The target is a RelE-type toxin from Acidobacteriota, the toxin half of an addiction module; toxins of this family typically halt growth by cutting messenger RNA at the ribosome. The binder is a nanobody, a single antibody domain that meets its target mainly through three loops, CDR1, CDR2 and CDR3. Structures and outcomes alike are computed here, so every effect on binding is a prediction read from a model, not a measurement. Residues are numbered sequentially along each chain as shown.

Target sequence: MRVVCPPNFVREALAQEGPVRDGLSKMLRIASDLSFADLLKHQGVHLEKLTGKTDPVTKKPLYSLRATRAARVIALVDGDTLVLLTVVSDHDKAYK

Starting nanobody: QVQLQESGGGLVQPGGSLRLSCAASGRISSDDSMSWFRQAPGKEREFVATAFGGGAGTFYADSVQGRFTVSRDNAKNTVYLQMNSLKPEDTAVYYCAIGDGLFYGSPPLYWGQGTQVTVSS

Here is the predicted structure of the unmutated complex.
Amino acid sequence: MRVVCPPNFVREALAQEGPVRDGLSKMLRIASDLSFADLLKHQGVHLEKLTGKTDPVTKKPLYSLRATRAARVIALVDGDTLVLLTVVSDHDKAYK
Amino acid sequence: QVQLQESGGGLVQPGGSLRLSCAASGRISSDDSMSWFRQAPGKEREFVATAFGGGAGTFYADSVQGRFTVSRDNAKNTVYLQMNSLKPEDTAVYYCAIGDGLFYGSPPLYWGQGTQVTVSS
């Protein structure tokens, strides 16, 4: 997919500890190499639509991707474009 | 502390084109996102397009994808919206907006006064 990393997401990613940064780097490489359909099947990245969750500004459905066992990325998807919004832990899920 | 001035609105026939401009003055960063929104009569303001900061790319509402192109000139602190294949449903006041945070729970910090676009048959 075409991966968009806005500057606020880059700042959040760089603020993470080393293991999470390494997980984000691996996730980004995989997402860049695969189509949307192939990402949905990828067990490690585990691209998942967040049922009933939309971005309040764009009204688009929210998705999550796994960076590590405990860290996820919230994203927007539009065609072949993946826009990365924020990094969350499982206990700090942004959609709560 | 940031002032936004939109221009380029007007009356156009269906299928026509317009180019909107928005010049920002005051303190803005090239890392700030510059976006377009619109509000038709009796409707809520809706997202149109964004040019992400730091050259990170662009993003469009479904209703304008493939017809509108957002671009920016950081040296002039100006965002543009090229609107092609205009339809009557594109009739609205178009607003320029600037924000550090992006769409996820972070509304724009600064708004322009808007420019009217009217597409009439």

The site combines a greasy strand surface with charged edges. In the starting model, the binder's CDR2 residue Phe59 lies against the target's Leu76 and Val83, beside Lys60 and Asp78. Phe52, also in CDR2, covers the target's Val4, Pro6 and Val83, while the backbone of Thr58 hydrogen-bonds to Arg2. In CDR3, Asp100 forms a salt bridge with the target's Arg11, Phe103 rests on Thr58, and Tyr104 sits over Leu62, Leu85 and Thr86. CDR1 contributes Asp31, against Pro7. Framework residues help too: Phe37 meets Val57, Phe47 meets Thr58, and Asp62 pairs with Lys60, though it also lies near the like-charged Asp78. This design is the first parent.

The first substitution is Gly53 to Tyr, in CDR2. The variant ranks worse, and the parent stays. Gly53 only grazes the target's Pro7, and the model gives no trustworthy placement for the tyrosine. Plausibly, there is little room here for a side chain.

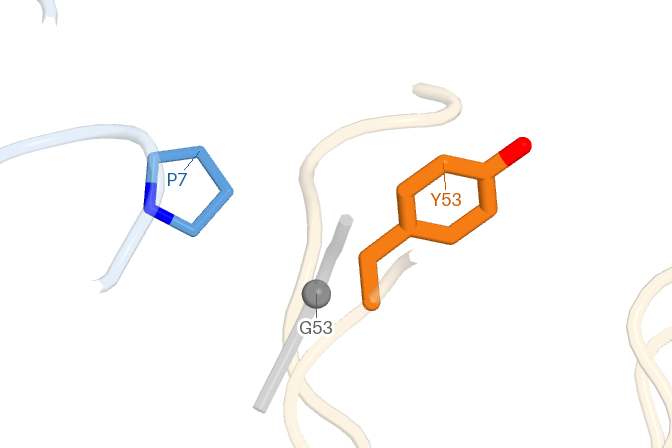
Gly53 to Tyr laid onto the parent's pose, with the old side chain gray, the new one orange and the target's Pro7 blue. These views use one predicted model apiece and draw its polar contacts as dashes; the text counts only contacts that most of the models share.

Next comes Thr58 to Ala, also in CDR2. The calculation disfavors it, so the parent is unchanged. Thr58 reaches the target's Arg2 through its backbone, which alanine also has, so the lost contact does not by itself explain the result. The new contacts cannot be read with confidence.

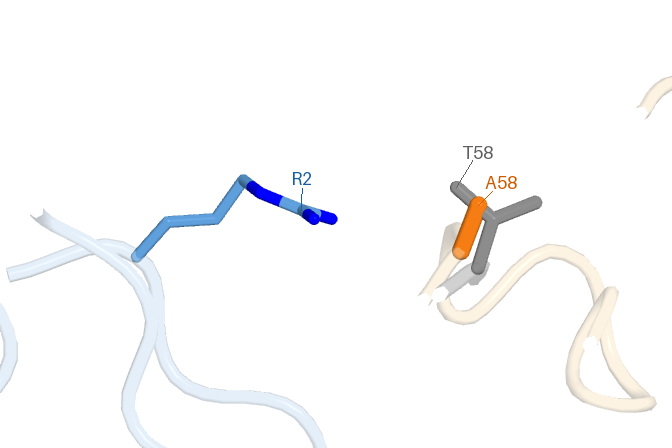
Thr58 to Ala, shown with the target's Arg2.

Phe59 to Tyr adds a single hydroxyl to the CDR2 ring that lies among the target's Lys60, Leu76, Asp78 and Val83. This variant ranks far worse and is dropped. No reliable pose emerges for the tyrosine; a likely reason is that the extra polar group suits the greasy part of this surface poorly.

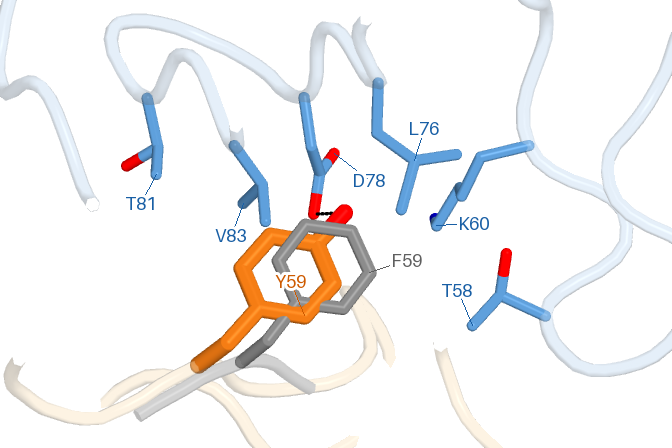
Phe59 to Tyr, with the target's Thr58, Lys60, Leu76, Asp78, Thr81 and Val83.

The same position changes again in a variant that pairs Gly54 to Asn with Phe59 to Ser. It is strongly disfavored by the calculation, and the parent remains. Gly54 makes only slight contact with the target's Pro7, whereas Phe59 covers Leu76 and Val83. Serine is too small and polar to replace that ring, which probably contributes, but the pair is not separated and neither new residue is placed confidently.

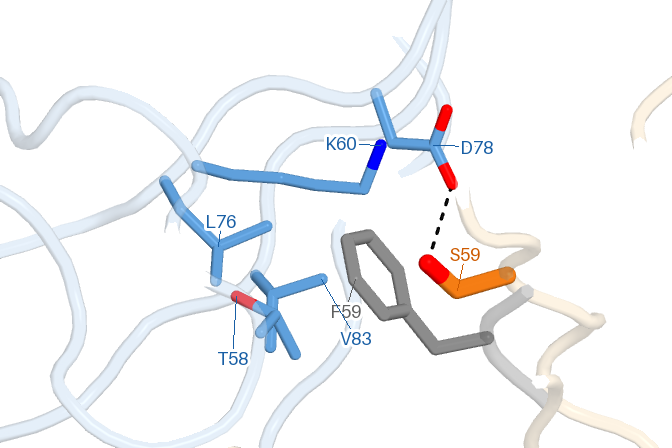
Phe59 to Ser, with the target's Thr58, Lys60, Leu76, Asp78 and Val83.

In CDR1, Asp32 to Tyr exchanges a negative charge for a large aromatic side chain. The variant ranks better and becomes the parent. The contacts do not say why: neither the aspartate nor the tyrosine holds a steady contact with the target in these models.

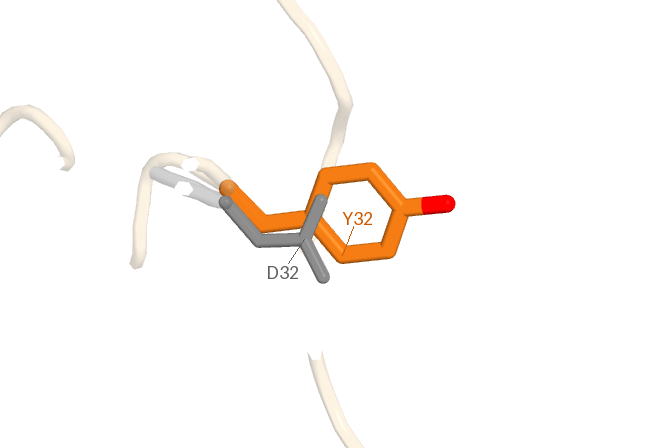
Asp32 to Tyr in CDR1, where no target residue is close enough to be drawn.

On this parent, Gly57 to Ala in CDR2 is combined with Leu102 to Gly in CDR3. The pair is strongly favored by the calculation and is carried forward. Gly57 has no steady contact beforehand; Ala57 settles against the target's Asp78 and Thr81. Leu102 gives up most of its contact with Leu85. The whole pose also shifts: Tyr32 now meets Pro7, Phe47 reaches Val57 and Ala56 touches Arg2, while Phe52 leaves Val4 and Pro6, and Asp31 loses a salt bridge with Arg11. The small methyl group at 57 may help by filling space, but the gain belongs to the pair.

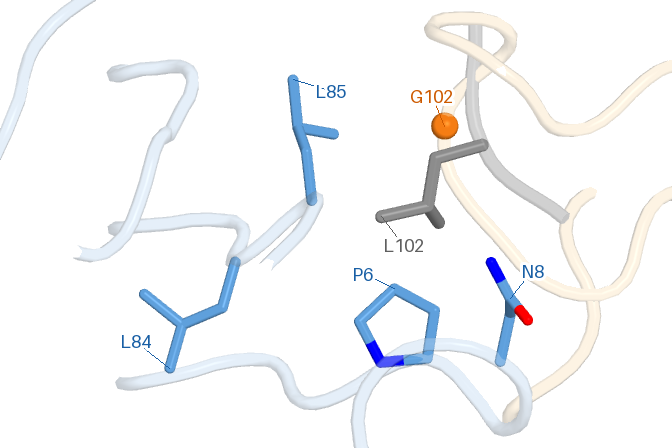
Leu102 to Gly, with the target's Pro6, Asn8, Leu84 and Leu85.

The next variant carries Ala57 to Asp and Phe103 to Leu. It ranks far worse, leaving the parent in place. Asp57 gains a salt bridge with the target's Arg2 and touches Val4, but leaves Asp78 and Thr81. Leu103 keeps the phenylalanine's contacts with Val57 and Thr58. Elsewhere, Asp31 loses Pro7, and Ala56 loses both Arg2 and its backbone hydrogen bond to Thr81. Repulsion between Asp57 and the target's Asp78 may be part of the cost, though the pair leaves this open.

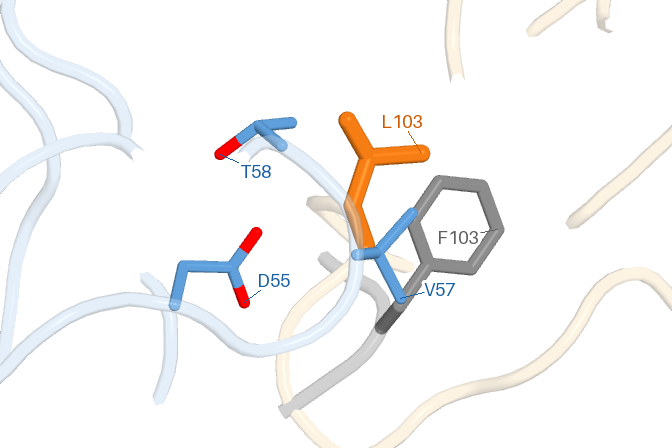
Phe103 to Leu, with the target's Asp55, Val57 and Thr58.

Two CDR3 substitutions follow together, Asp100 to Tyr and Tyr104 to Pro. The calculation strongly disfavors them, and the parent stands. Asp100 had touched Pro7, hydrogen-bonded backbone to backbone with Asn8 and formed a salt bridge with Arg11; Tyr100 holds nothing steadily. Pro104 still reaches Leu85, along with Leu76 and Val83, but loses Pro56, Leu62, Thr86 and the backbone hydrogen bond to Asp55. The pose shifts as well, and Tyr32 comes away from Pro7. Losing the negative charge opposite Arg11 is a reasonable partial explanation.

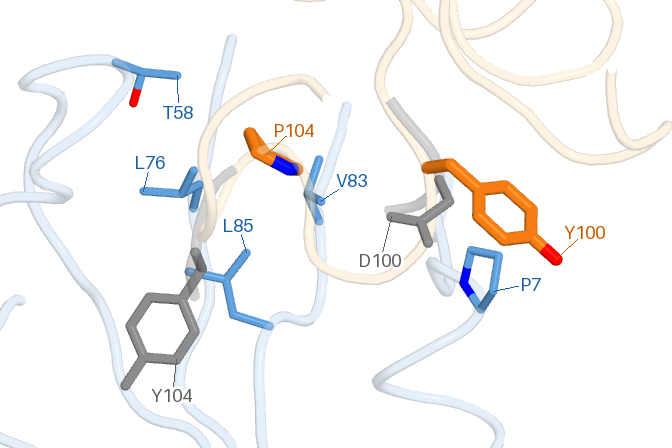
Asp100 to Tyr and Tyr104 to Pro, with the parent binder laid onto the new pose and the target's Pro7, Thr58, Leu76, Val83 and Leu85.

Ala57 to Glu arrives with Tyr104 to Arg. This variant, too, ranks far worse and goes no further. In the parent, Ala57 nestles against the target's Asp78 and Thr81, and Tyr104 spreads over Pro56, Leu62, Leu85 and Thr86. Neither replacement has a dependable pose. Both put a charge where the parent has an uncharged side chain, a likely handicap, but their shares cannot be told apart.

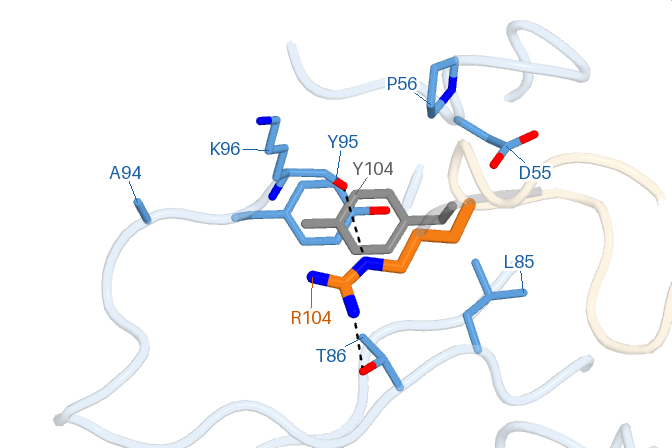
Tyr104 to Arg, with the target's Asp55, Pro56, Leu85, Thr86, Ala94, Tyr95 and Lys96.

Gly53 to Arg is joined by Asp100 to Ile. The outcome is far worse in the ranking, and the parent is kept. Gly53 now brushes Val4 on the target, while Asp100 holds Pro7, Asn8 and Arg11. With the pose of the variant uncertain, the safest inference is from charge: isoleucine cannot form the salt bridge with Arg11, and the added arginine may worsen matters.

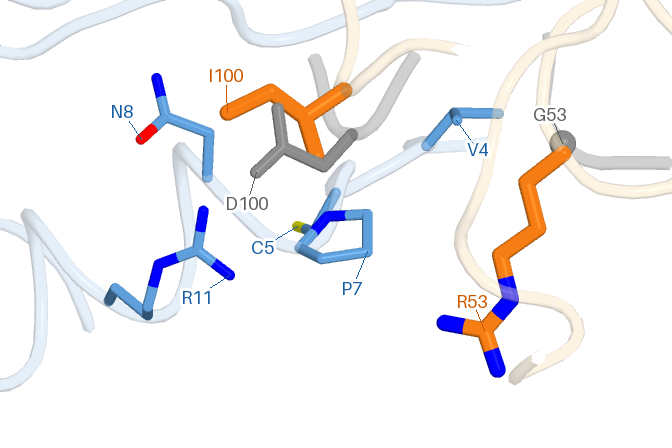
Asp100 to Ile and Gly53 to Arg laid onto the parent's pose, with the target's Val4, Cys5, Pro7, Asn8 and Arg11.

Asp100 to Gln is tried with Phe103 to Asn, both in CDR3. Again the variant ranks far worse, and the parent does not change. Glutamine is close to aspartate in polarity but carries no charge to pair with the target's Arg11. Asparagine replaces a ring resting on Val57 and Thr58 with a small polar group. Either loss could matter; the model places neither residue firmly.

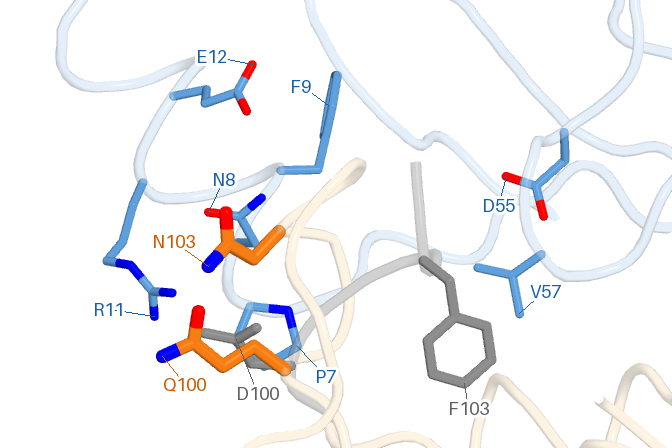
Asp100 to Gln and Phe103 to Asn laid onto the parent's pose, with the target's Pro7, Asn8, Phe9, Arg11, Glu12, Asp55 and Val57.

Ala57 to Gly, a reversal, is paired with Phe103 to Ile. The calculation strongly disfavors this variant, and it is set aside. Gly57 has no steady contact, so Asp78 and Thr81 lose the alanine, while Ile103 still meets the target's Val57 and Thr58. Asp31 leaves Pro7, and Ala56 exchanges its contacts with Arg2 and Thr81 for Val4. The missing methyl group is a plausible factor, but so is the missing ring at 103.

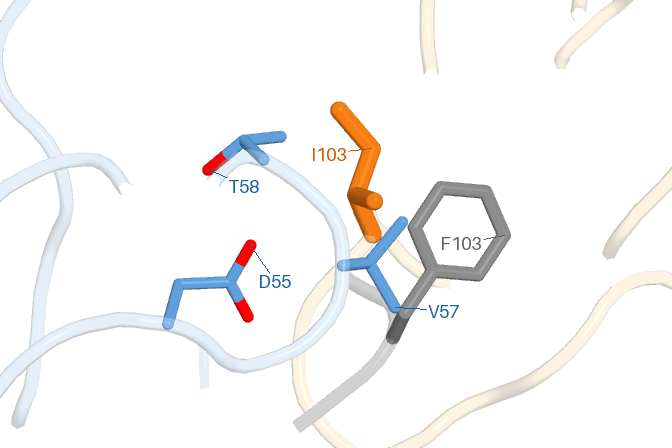
Phe103 to Ile, with the target's Asp55, Val57 and Thr58.

Gly53 to Ser stands alone, a small change at the CDR2 glycine. Even so, it ranks far worse, and the parent holds. Ser53 still only skims the target's Val4. The visible differences are next door: Ala56 replaces its backbone hydrogen bond to Thr81 with one to Arg2, and Ala57 loses Asp78. Perhaps any side chain at 53 disturbs the neighboring loop.

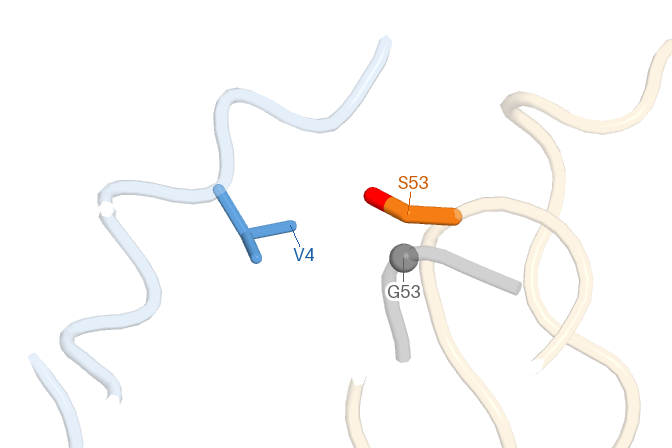
Gly53 to Ser, with the target's Val4.

Thr58 to Leu in CDR2 is combined with Pro108 to Phe in CDR3. The variant is favored by the calculation and becomes the parent. In the shifted pose, the backbone of residue 58 hydrogen-bonds to the target's Asp78, and leucine keeps that bond. Phe108 gains Val57, which proline did not touch. Phe52 recovers Pro6, and Phe103 moves from Val57 to Leu62; Tyr104 loses its hydrogen bond to Asp55. The added greasy surface at 108 is a likely help, though the substitutions are not separated.

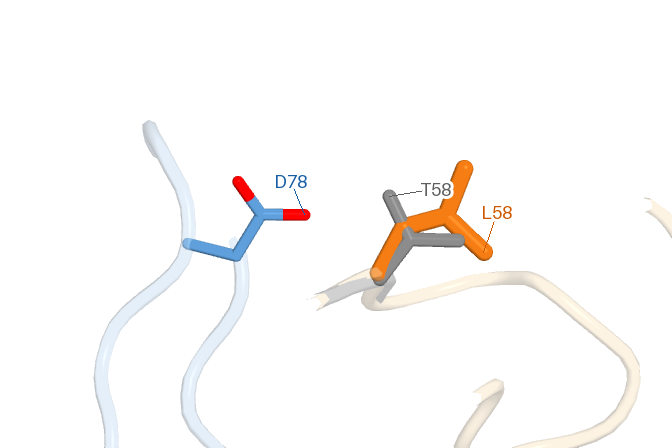
Thr58 to Leu, with the target's Asp78.

Tyr32 to Leu tests the CDR1 position alone. The variant ranks far worse, so Tyr32 stays. Leu32 still rests on the target's Pro7, so that contact cannot account for the drop. Phe52 loses Pro6, Asp100 loses its packing on Asn8, and Phe103 returns from Leu62 to Val57. The aromatic ring may matter for more than touching Pro7.

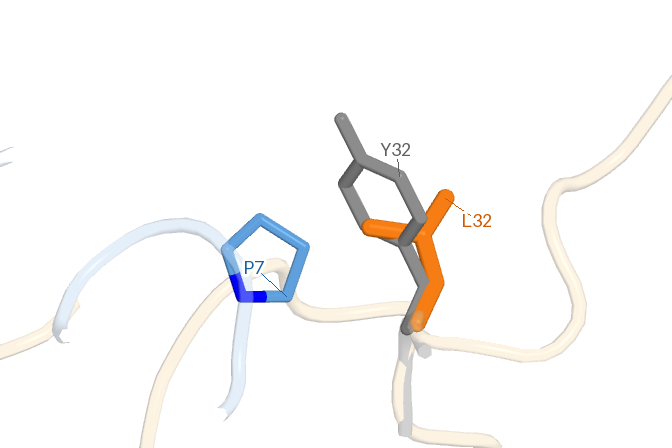
Tyr32 to Leu, with the target's Pro7.

Phe52 to Ile comes with Phe108 to Tyr. The pair ranks worse and is not adopted. Ile52 keeps Val83 but loses the target's Pro6 and Leu76, as expected of a smaller side chain. Tyr108 scarcely meets Val57, Ala57 leaves Thr81, and Phe103 leaves Leu62. Which substitution costs more remains unknown.

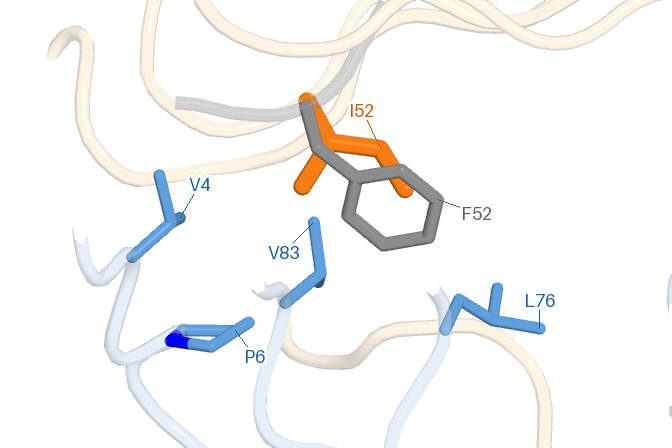
Phe52 to Ile, with the target's Val4, Pro6, Leu76 and Val83.

The best design overall is therefore the parent that carries Tyr32, Ala57, Leu58, Gly102 and Phe108.

Best design: QVQLQESGGGLVQPGGSLRLSCAASGRISSDYSMSWFRQAPGKEREFVATAFGGGAALFYADSVQGRFTVSRDNAKNTVYLQMNSLKPEDTAVYYCAIGDGGFYGSPFLYWGQGTQVTVSS

It ranks far better than the starting nanobody, and its predicted interface is modelled with confidence.

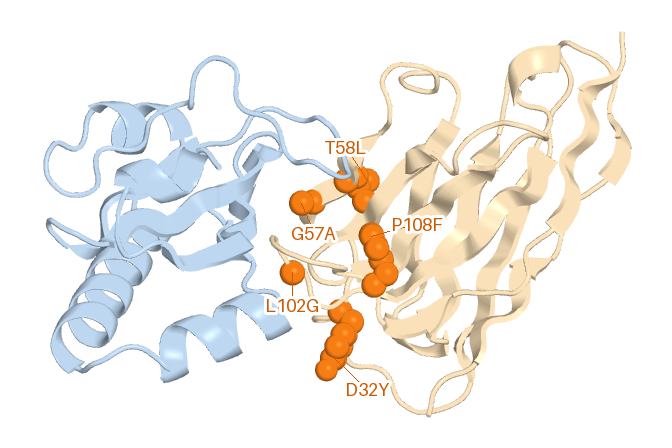
The whole complex of the best design, target pale blue and binder pale orange, with the side chains that differ from the start as orange spheres.

What the predictions favor is a greasy, aromatic center with a few well-placed charges around it. Binder position 59 wants phenylalanine against the target's Leu76, Val77 and Val83: tyrosine alone fails badly there, and serine fails in a pair. Phenylalanine also looks preferable at 52, over Pro6, Leu76 and Val83, and at 103, over Leu62, Ile74 and Leu85, but every alternative at those positions was tested alongside another substitution. The same doubt covers Phe108 against Val57 and Tyr104 near Leu85, where proline and arginine both appear in losing pairs.

At position 100, aspartate suits the target's Arg11; tyrosine, isoleucine and glutamine all lack its charge, and all rank far worse in company. Asp62 opposite Lys60 follows the same logic but is never varied. Position 32 favors tyrosine over both aspartate and leucine, each comparison made alone, though contacts do not fully explain why.

CDR2 asks for restraint. Position 53 is best left as glycine, since tyrosine and serine each rank worse alone. At 57, small and uncharged alanine appears best, while aspartate and glutamate risk repulsion from Asp78, again with paired evidence. Position 58 holds the target through its backbone; alanine is disfavored in the early parent, and leucine is accepted later alongside Phe108. The things to avoid, then, are side chains at 53, acids at 57, polar groups at 59 and the loss of negative charge at 100.